# Redesigning a minibinder against an Enterococcus DUF3284 protein

The target was a DUF3284 domain-containing protein from Enterococcus.

Target sequence: MRIDTLNYRKKIPTQAAHFYQVLLEEQLSYFQSKDPSITELTEGAAVTTALQTKLGQATVESTMTIQRLVKDELLEMTTDYSGGKIIQTYHLNRQDEQQFTLLYSERNELVDAKTQLSLLFVLPFYKFFYNRQLAKRVNYLIQKL

Starting binder: MSEEFRELKKDEELFEAFIRALRGILTAAAGDEEEREEVEEVLDALQIQFSLRRPQNEHFVRRLIERRR

Modelled complex:
Amino acid sequence: MRIDTLNYRKKIPTQAAHFYQVLLEEQLSYFQSKDPSITELTEGAAVTTALQTKLGQATVESTMTIQRLVKDELLEMTTDYSGGKIIQTYHLNRQDEQQFTLLYSERNELVDAKTQLSLLFVLPFYKFFYNRQLAKRVNYLIQKL
Amino acid sequence: MSEEFRELKKDEELFEAFIRALRGILTAAAGDEEEREEVEEVLDALQIQFSLRRPQNEHFVRRLIERRR
Repeated sequence: MRIDTLNYRKKIPTQAAHFYQVLLEEQLSYFQSKDPSITELTEGAAVTTALQTKLGQATVESTMTIQRLVKDELLEMTTDYSGGKIIQTYHLNRQDEQQFTLLYSERNELVDAKTQLSLLFVLPFYKFFYNRQLAKRVNYLIQKL
Repeated sequence: MSEEFRELKKDEELFEAFIRALRGILTAAAGDEEEREEVEEVLDALQIQFSLRRPQNEHFVRRLIERRR
């Protein structure tokens, strides 16, 4: 089952190529923190993380994989775990030589969730907290420009 | 502890508190065990997916703080 796609759109006053370089450097640094043998981000590159949750599960193992790279335009990656998938997409739409529009998107897919009316109560809560995370992640990248 | 790390932890704590409240309300309103199970599965999945973002966010924050030095 897919939960709504979350989008964060922001006009950034820098060259798209400059932001894309910073984005790839930060993503590569994260991948290297999990697998030091990785020297560059390529399509198919993947790292695995074990996360201890507070729900009484010992760990949740997930794998982040680079799915698509289009220079200065697109970075798409997925995080897969036993309960579902997260798809992250950075899309850079160049406006001119001094600015571009970033569309950062996250889509959550769940394996076993069922649809019913109770989901209507969850959606605003989901959007509120997840949108805060999207904005913060983009802001961390912007601060590195 | 930096302000950015405190904000990440606070957001997670607020999210978990809200999930706990929703779980209580929605499971009490569930009409049968199948509805209760669906509520539990959705809320558990949302909590896990929210938490899966933590390692990358913390790494980005750590690199930001290291640059300030």

All structures here were computed, and each shift in binding was a prediction that no measurement confirmed.

1. Changing Leu8 to Ala, in the binder's first helix, gave a predicted loss. Leucine had only grazed the target's Tyr140, and alanine just reached Lys136. Elsewhere, binder Glu16 lost its salt bridge to target Lys54, and binder Leu22 and Leu26 left the target's Phe125 and Phe121. Leucine may have helped position the helix, since its own faint contact hardly explained the loss. The starting design remained the template for the next change.

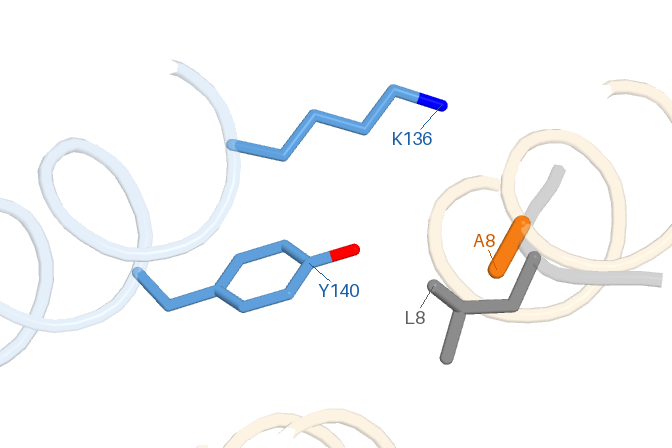
Leu8 to Ala, with the old side chain in gray, the new one in orange and the target's Lys136 and Tyr140 in blue. Only one of the repeated predictions is pictured each time, with dashes for its possible hydrogen bonds; the discussion ignores those that don't recur across predictions.

2. Leu14 to Trp, also in the first helix, made no appreciable difference to predicted binding. The large indole ring rested against the target's Phe129, which leucine had scarcely reached, while binder Leu26 lost touch with target Phe121. Extra aromatic contact here brought no net benefit, and the template kept leucine.

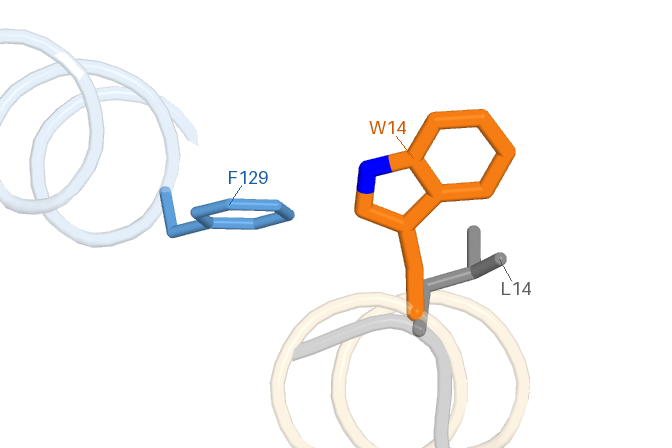
Leu14 to Trp beside the target's Phe129.

3. In the second helix, His59 to Arg came out level with the template in the calculation. Histidine had lain against the target's Ser29 and Tyr30, hydrogen bonding to both backbones and to the serine side chain. Arginine kept the side-chain bond and stretched along Tyr30 and Ser33, giving up the backbone bonds. Either polar residue seemed to suit this spot, and histidine stayed.

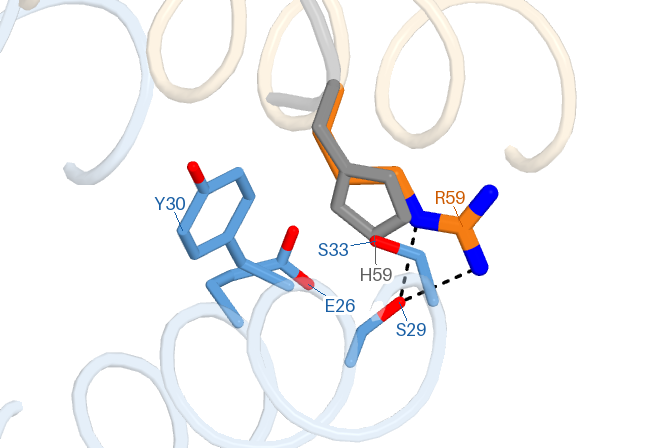
His59 to Arg with the target's Glu26, Ser29, Tyr30 and Ser33.

4. The next candidate changed Phe60 to Asn, and predicted binding held steady. From the second helix, the phenyl ring had covered the target's Glu26, Gln27, Arg137, Tyr140 and Leu141. The smaller, polar asparagine retained only the Tyr140 contact and a backbone hydrogen bond to Lys144. New contacts from binder Glu16 and Ile19 to target Leu55 may have compensated. The change was not kept.

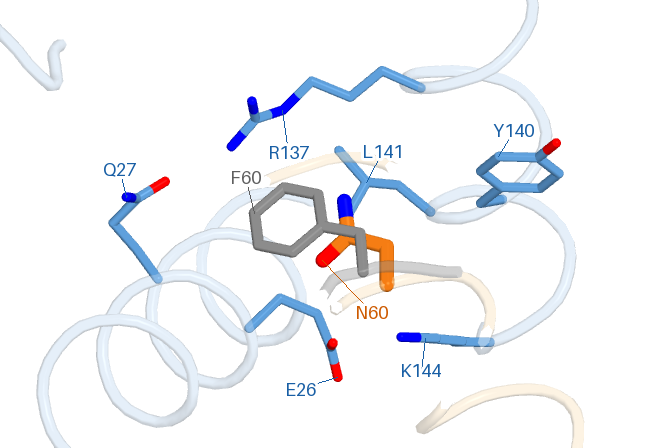
Phe60 to Asn among the target's Glu26, Gln27, Arg137, Tyr140, Leu141 and Lys144.

5. The calculation was indifferent to Leu64 to Glu, near the end of the second helix. Leucine had leaned on the target's Gln143 and Lys144, whereas glutamate formed a salt bridge with that lysine. Lysine offers both a greasy stem and a charged tip, so one kind of contact may simply have replaced the other. The template was unchanged.

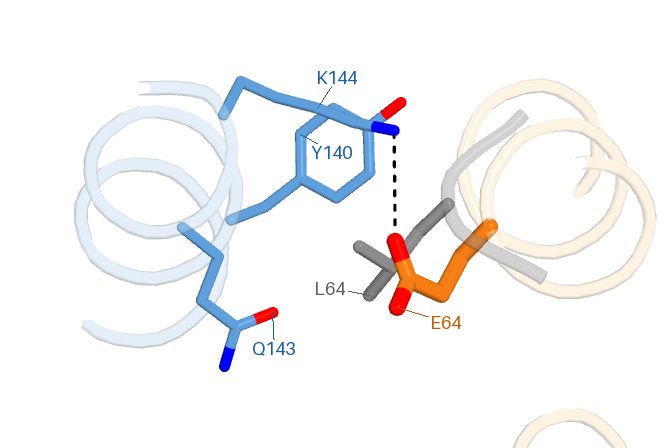
Leu64 to Glu near the target's Tyr140, Gln143 and Lys144.

6. Glu38 to Thr, early in the second helix, produced a predicted gain. Glutamate had pressed against the target's Lys114 and Gln116, with hydrogen bonds to Gln116 and the Thr115 backbone. Threonine only brushed Lys114, Thr115 and Ser118. Meanwhile, in the first helix, Phe15 moved from target Tyr130 to Tyr126, and Glu16 traded its salt bridge with target Lys54 for contact with Leu55. The shorter, neutral side chain may have let the binder settle differently, as its own contacts did not explain the gain. This candidate became the template.

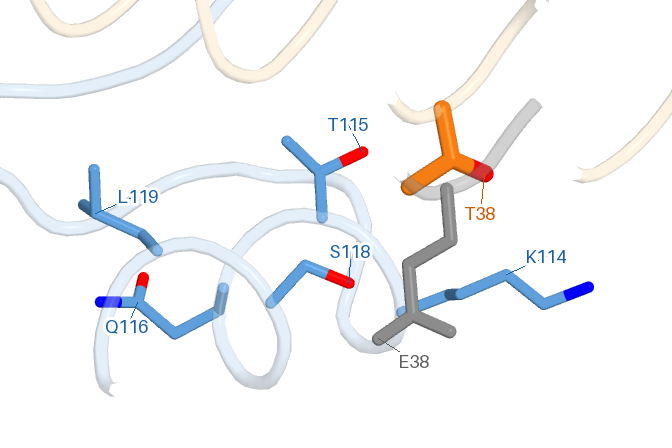
Glu38 to Thr with the target's Lys114, Thr115, Gln116, Ser118 and Leu119.

7. Pro55 to Gln, in the second helix, was favored by the calculation. Proline had made only glancing contact with the target's Tyr30. Glutamine hydrogen bonded to Tyr30, Thr49 and the backbone of Ala50, and binder Ile48, Gln49 and Phe50 picked up contacts with target Val60, Glu106 and Phe129, respectively. The amide probably helped by reaching polar partners that proline could not. Restoring a backbone NH, which proline lacks, may also have steadied the helix. Gln55 joined Thr38 in the template.

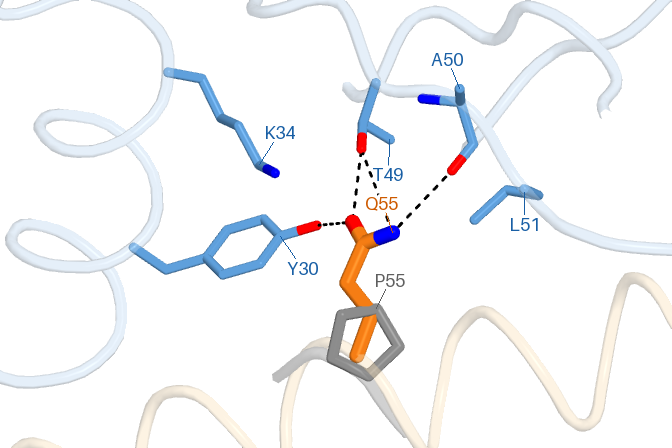
Pro55 to Gln with the target's Tyr30, Lys34, Thr49, Ala50 and Leu51.

8. Swapping Gln49 to Met left predicted binding about where it was. Midway along the second helix, glutamine had touched the target's Ile86, Glu106 and Tyr126 and hydrogen bonded to Glu106. Methionine, similar in reach but nonpolar, gave up that bond and lay against Ile86, Glu106 and Asn108. Filling the space may have mattered more than polarity. Glutamine was retained.

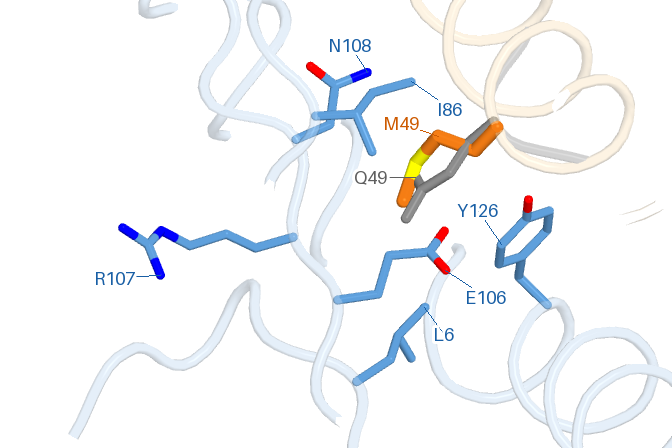
Gln49 to Met among the target's Ile86, Glu106, Asn108 and Tyr126.

9. Next door, Ile48 to Val brought neither a predicted gain nor a loss. Isoleucine had nestled among the target's Leu51, Thr53, Val60 and Tyr81, all on strands. Valine, a carbon shorter, still met Leu51 and Tyr81, which apparently sufficed on this largely hydrophobic patch. The template kept isoleucine.

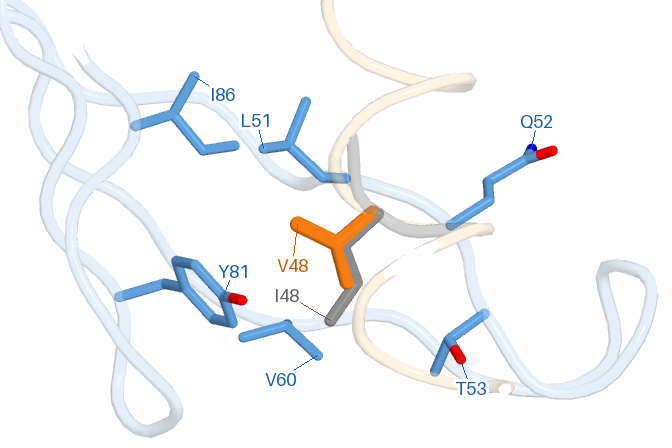
Ile48 to Val against the target's Leu51, Thr53, Val60 and Tyr81.

10. Leu52 to Asn, a helical turn further on, was neutral in the calculation. Leucine had sat against the target's Leu51, Thr79, Ile86 and Gln88. Asparagine occupied much the same place and hydrogen bonded to Thr79 and Gln88, but binder Gln55 lost its bonds to target Tyr30 and Thr49, and binder Gln56 its bond to Arg137. Polar gains and losses may have cancelled, and leucine stayed.

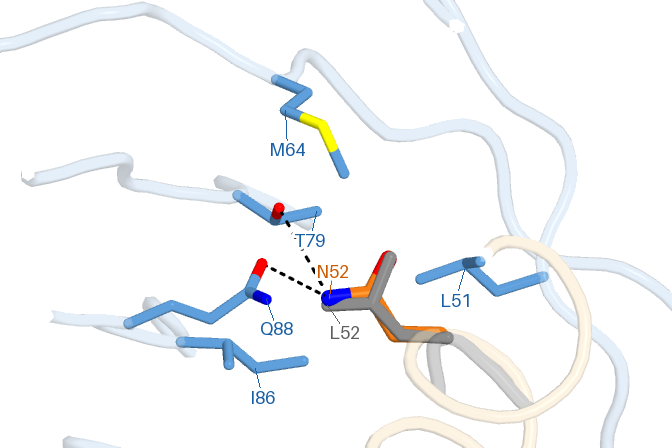
Leu52 to Asn with the target's Leu51, Thr79, Ile86 and Gln88.

11. Reversing a charge in the second helix, Glu41 to Lys, had no clear effect on predicted binding. Glutamate had hydrogen bonded to the target's Thr115 while sitting close to the similarly charged Asp112. Lysine removed both the bond and the like-charge pairing and still touched Thr115, but formed no salt bridge with Asp112. It was not adopted.

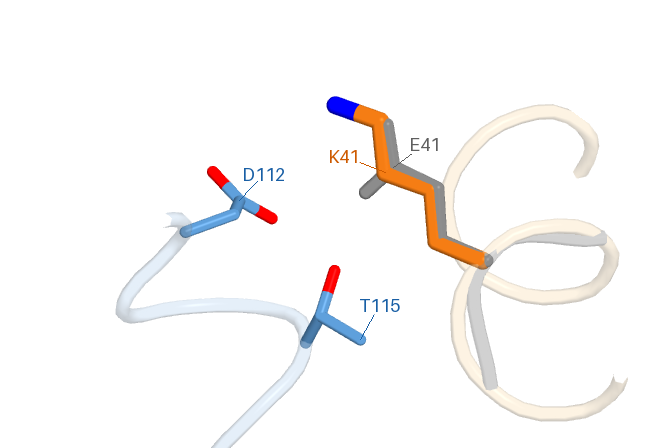
Glu41 to Lys near the target's Asp112 and Thr115.

12. Back in the first helix, Glu16 to Gln was predicted to bind about as well as the template. Both side chains rested on the target's Leu55, in a loop. The salt bridge to target Lys54 was already absent from the template, so the charge probably had little left to contribute. Glutamate remained.

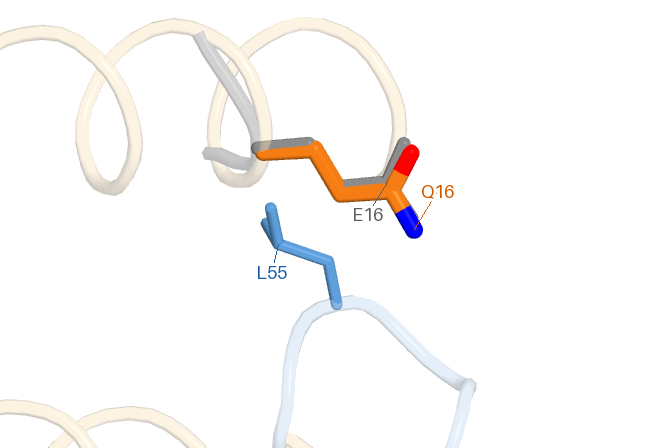
Glu16 to Gln beside the target's Leu55.

13. With Gln56 to Val, in the second helix, the prediction hardly moved. Glutamine had lain against the target's Tyr30 and Arg137 and hydrogen bonded to Gln88 and Arg137. Valine preserved the contacts with Tyr30 and Arg137 without any hydrogen bonds, suggesting that those bonds added little on balance. The template kept glutamine.

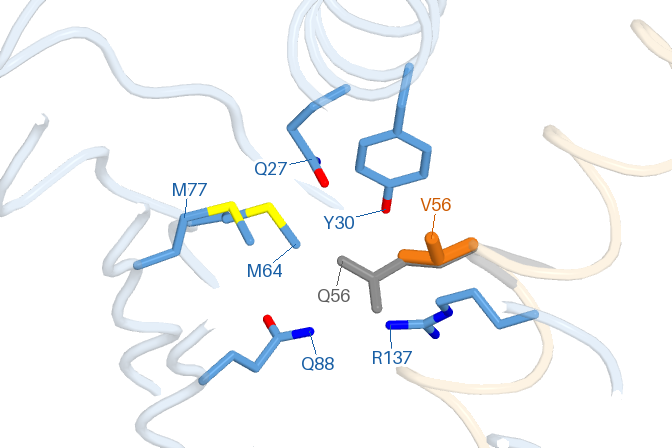
Gln56 to Val with the target's Tyr30, Gln88 and Arg137.

14. Leu52 to Val was neither favored nor disfavored by the calculation. The shorter side chain held on to the target's Leu51 and Thr79 but fell short of Ile86 and Gln88, and binder Phe50 lost contact with target Phe129. Together with the asparagine candidate, this suggested a site forgiving of both size and polarity. Leucine again stayed.

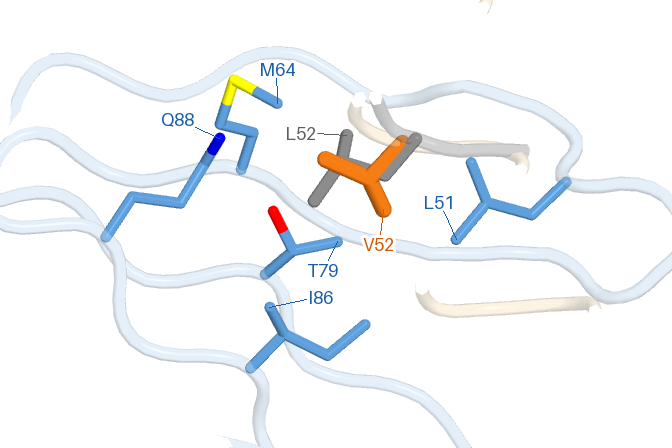
Leu52 to Val with the target's Leu51, Thr79, Ile86 and Gln88.

15. Another candidate changed Glu41 to Leu and matched the template in predicted binding. Like lysine, leucine stayed against the target's Thr115, lacked the hydrogen bond and removed the negative charge near Asp112. Acidic, basic and nonpolar residues had now fared alike, so charge seemed to count for little here. Glutamate was left in place.

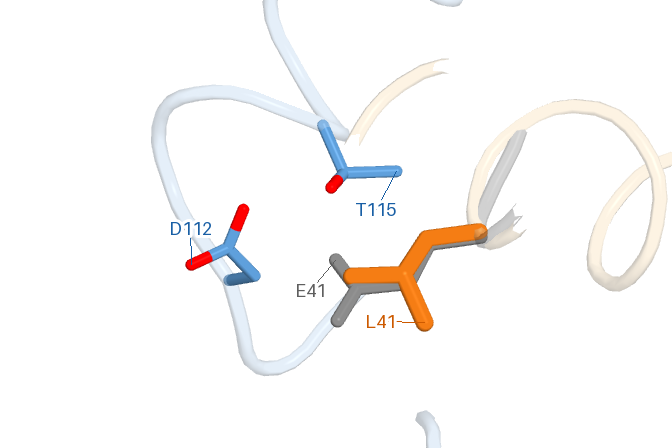
Glu41 to Leu near the target's Asp112 and Thr115.

16. Asp11 to Pro, in the first helix, was disfavored by the calculation. Aspartate had formed salt bridges with the target's Arg132 and Lys136, whereas proline merely skimmed these residues and Phe129. Binder Glu7 also lost contact with target Lys136, and binder Asn57 and Phe60 with Tyr140. The missing charge and proline's tendency to disrupt helices were both plausible causes, which this candidate could not separate. Aspartate was kept.

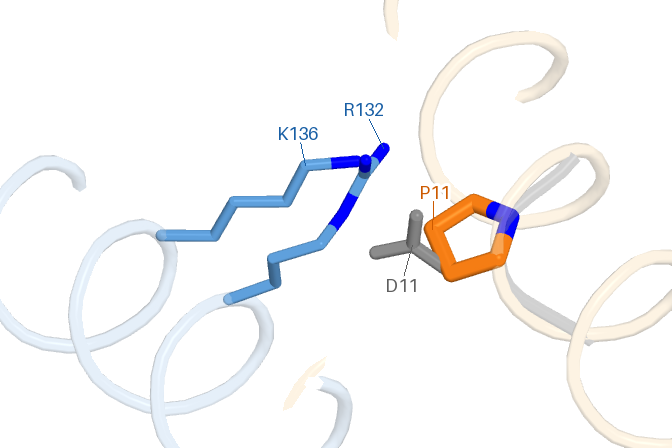
Asp11 to Pro facing the target's Arg132 and Lys136.

17. Arg54 to Lys, in the second helix, registered no real predicted change. Arginine had been at the fringe of the interface, just reaching the target's Gln133, and lysine made similarly faint contact with Gln52 and Gln133. The swap preserved the charge and had little to disturb. Arginine remained.

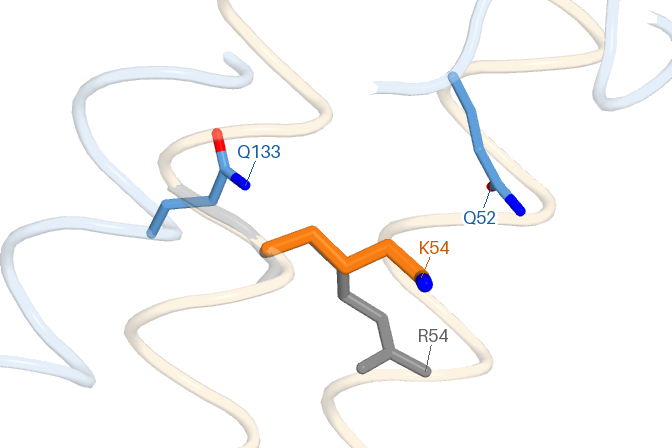
Arg54 to Lys near the target's Gln52 and Gln133.

18. Gln56 to Glu ended in a computed tie with the template. Glutamate kept the contacts with the target's Tyr30 and Arg137 and the hydrogen bond to Gln88, and it added a salt bridge to Arg137. Since valine had done equally well, sitting against Tyr30 and Arg137 seemed to matter more than the polar interactions. The change was not carried forward.

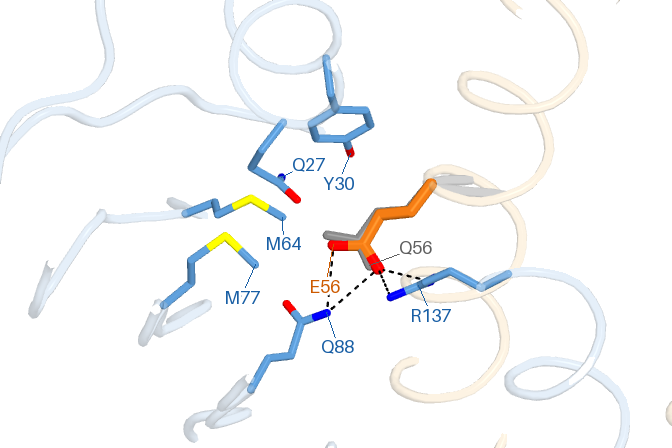
Gln56 to Glu with the target's Tyr30, Gln88 and Arg137.

The best design was the template carrying Glu38 to Thr and Pro55 to Gln. It showed a large predicted gain over the starting binder, and its interface was modelled with confidence.

Final binder: MSEEFRELKKDEELFEAFIRALRGILTAAAGDEEERETVEEVLDALQIQFSLRRQQNEHFVRRLIERRR

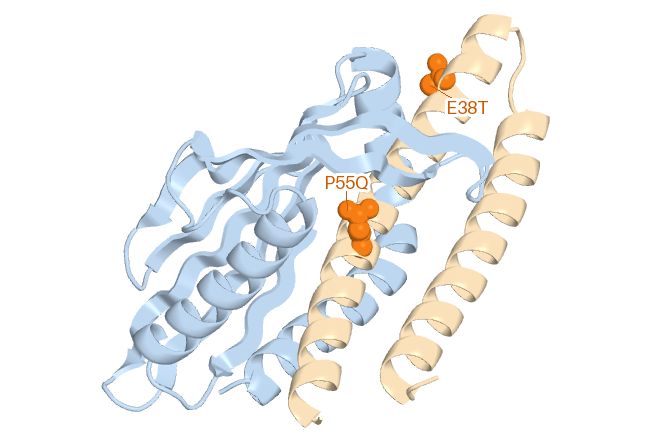
The final complex, with the target in pale blue, the binder in pale orange and the side chains that differ from the start as orange spheres.

In the final model, the second helix carried most of the interface. Binder Ile48 and Leu52 covered the target's strands around Leu51, while Phe60 lay against Tyr140 and Leu141. Binder Leu46 and Phe50, joined by Phe15 and Phe18 from the first helix, met the hydrophobic stretch from target Leu119 to Phe129, and binder Arg53 paired with target Glu106. These last five positions were never varied, so their importance rested on structure alone.

For this target, the predictions favored a small, neutral threonine over glutamate at binder position 38, and a glutamine at 55 that could hydrogen bond to the target's Tyr30, Thr49 and Ala50. They also favored keeping leucine at 8 and aspartate at 11, opposite the target's Arg132 and Lys136. Binder positions 41, 49, 52 and 56 accepted both polar and nonpolar side chains, and 48 tolerated a smaller hydrophobic one. New salt bridges at 56 and 64 brought no predicted gain, nor did a larger ring at 14. The choices to avoid, by these calculations, were alanine at 8, glutamate at 38, and proline within the helices at 11 or 55.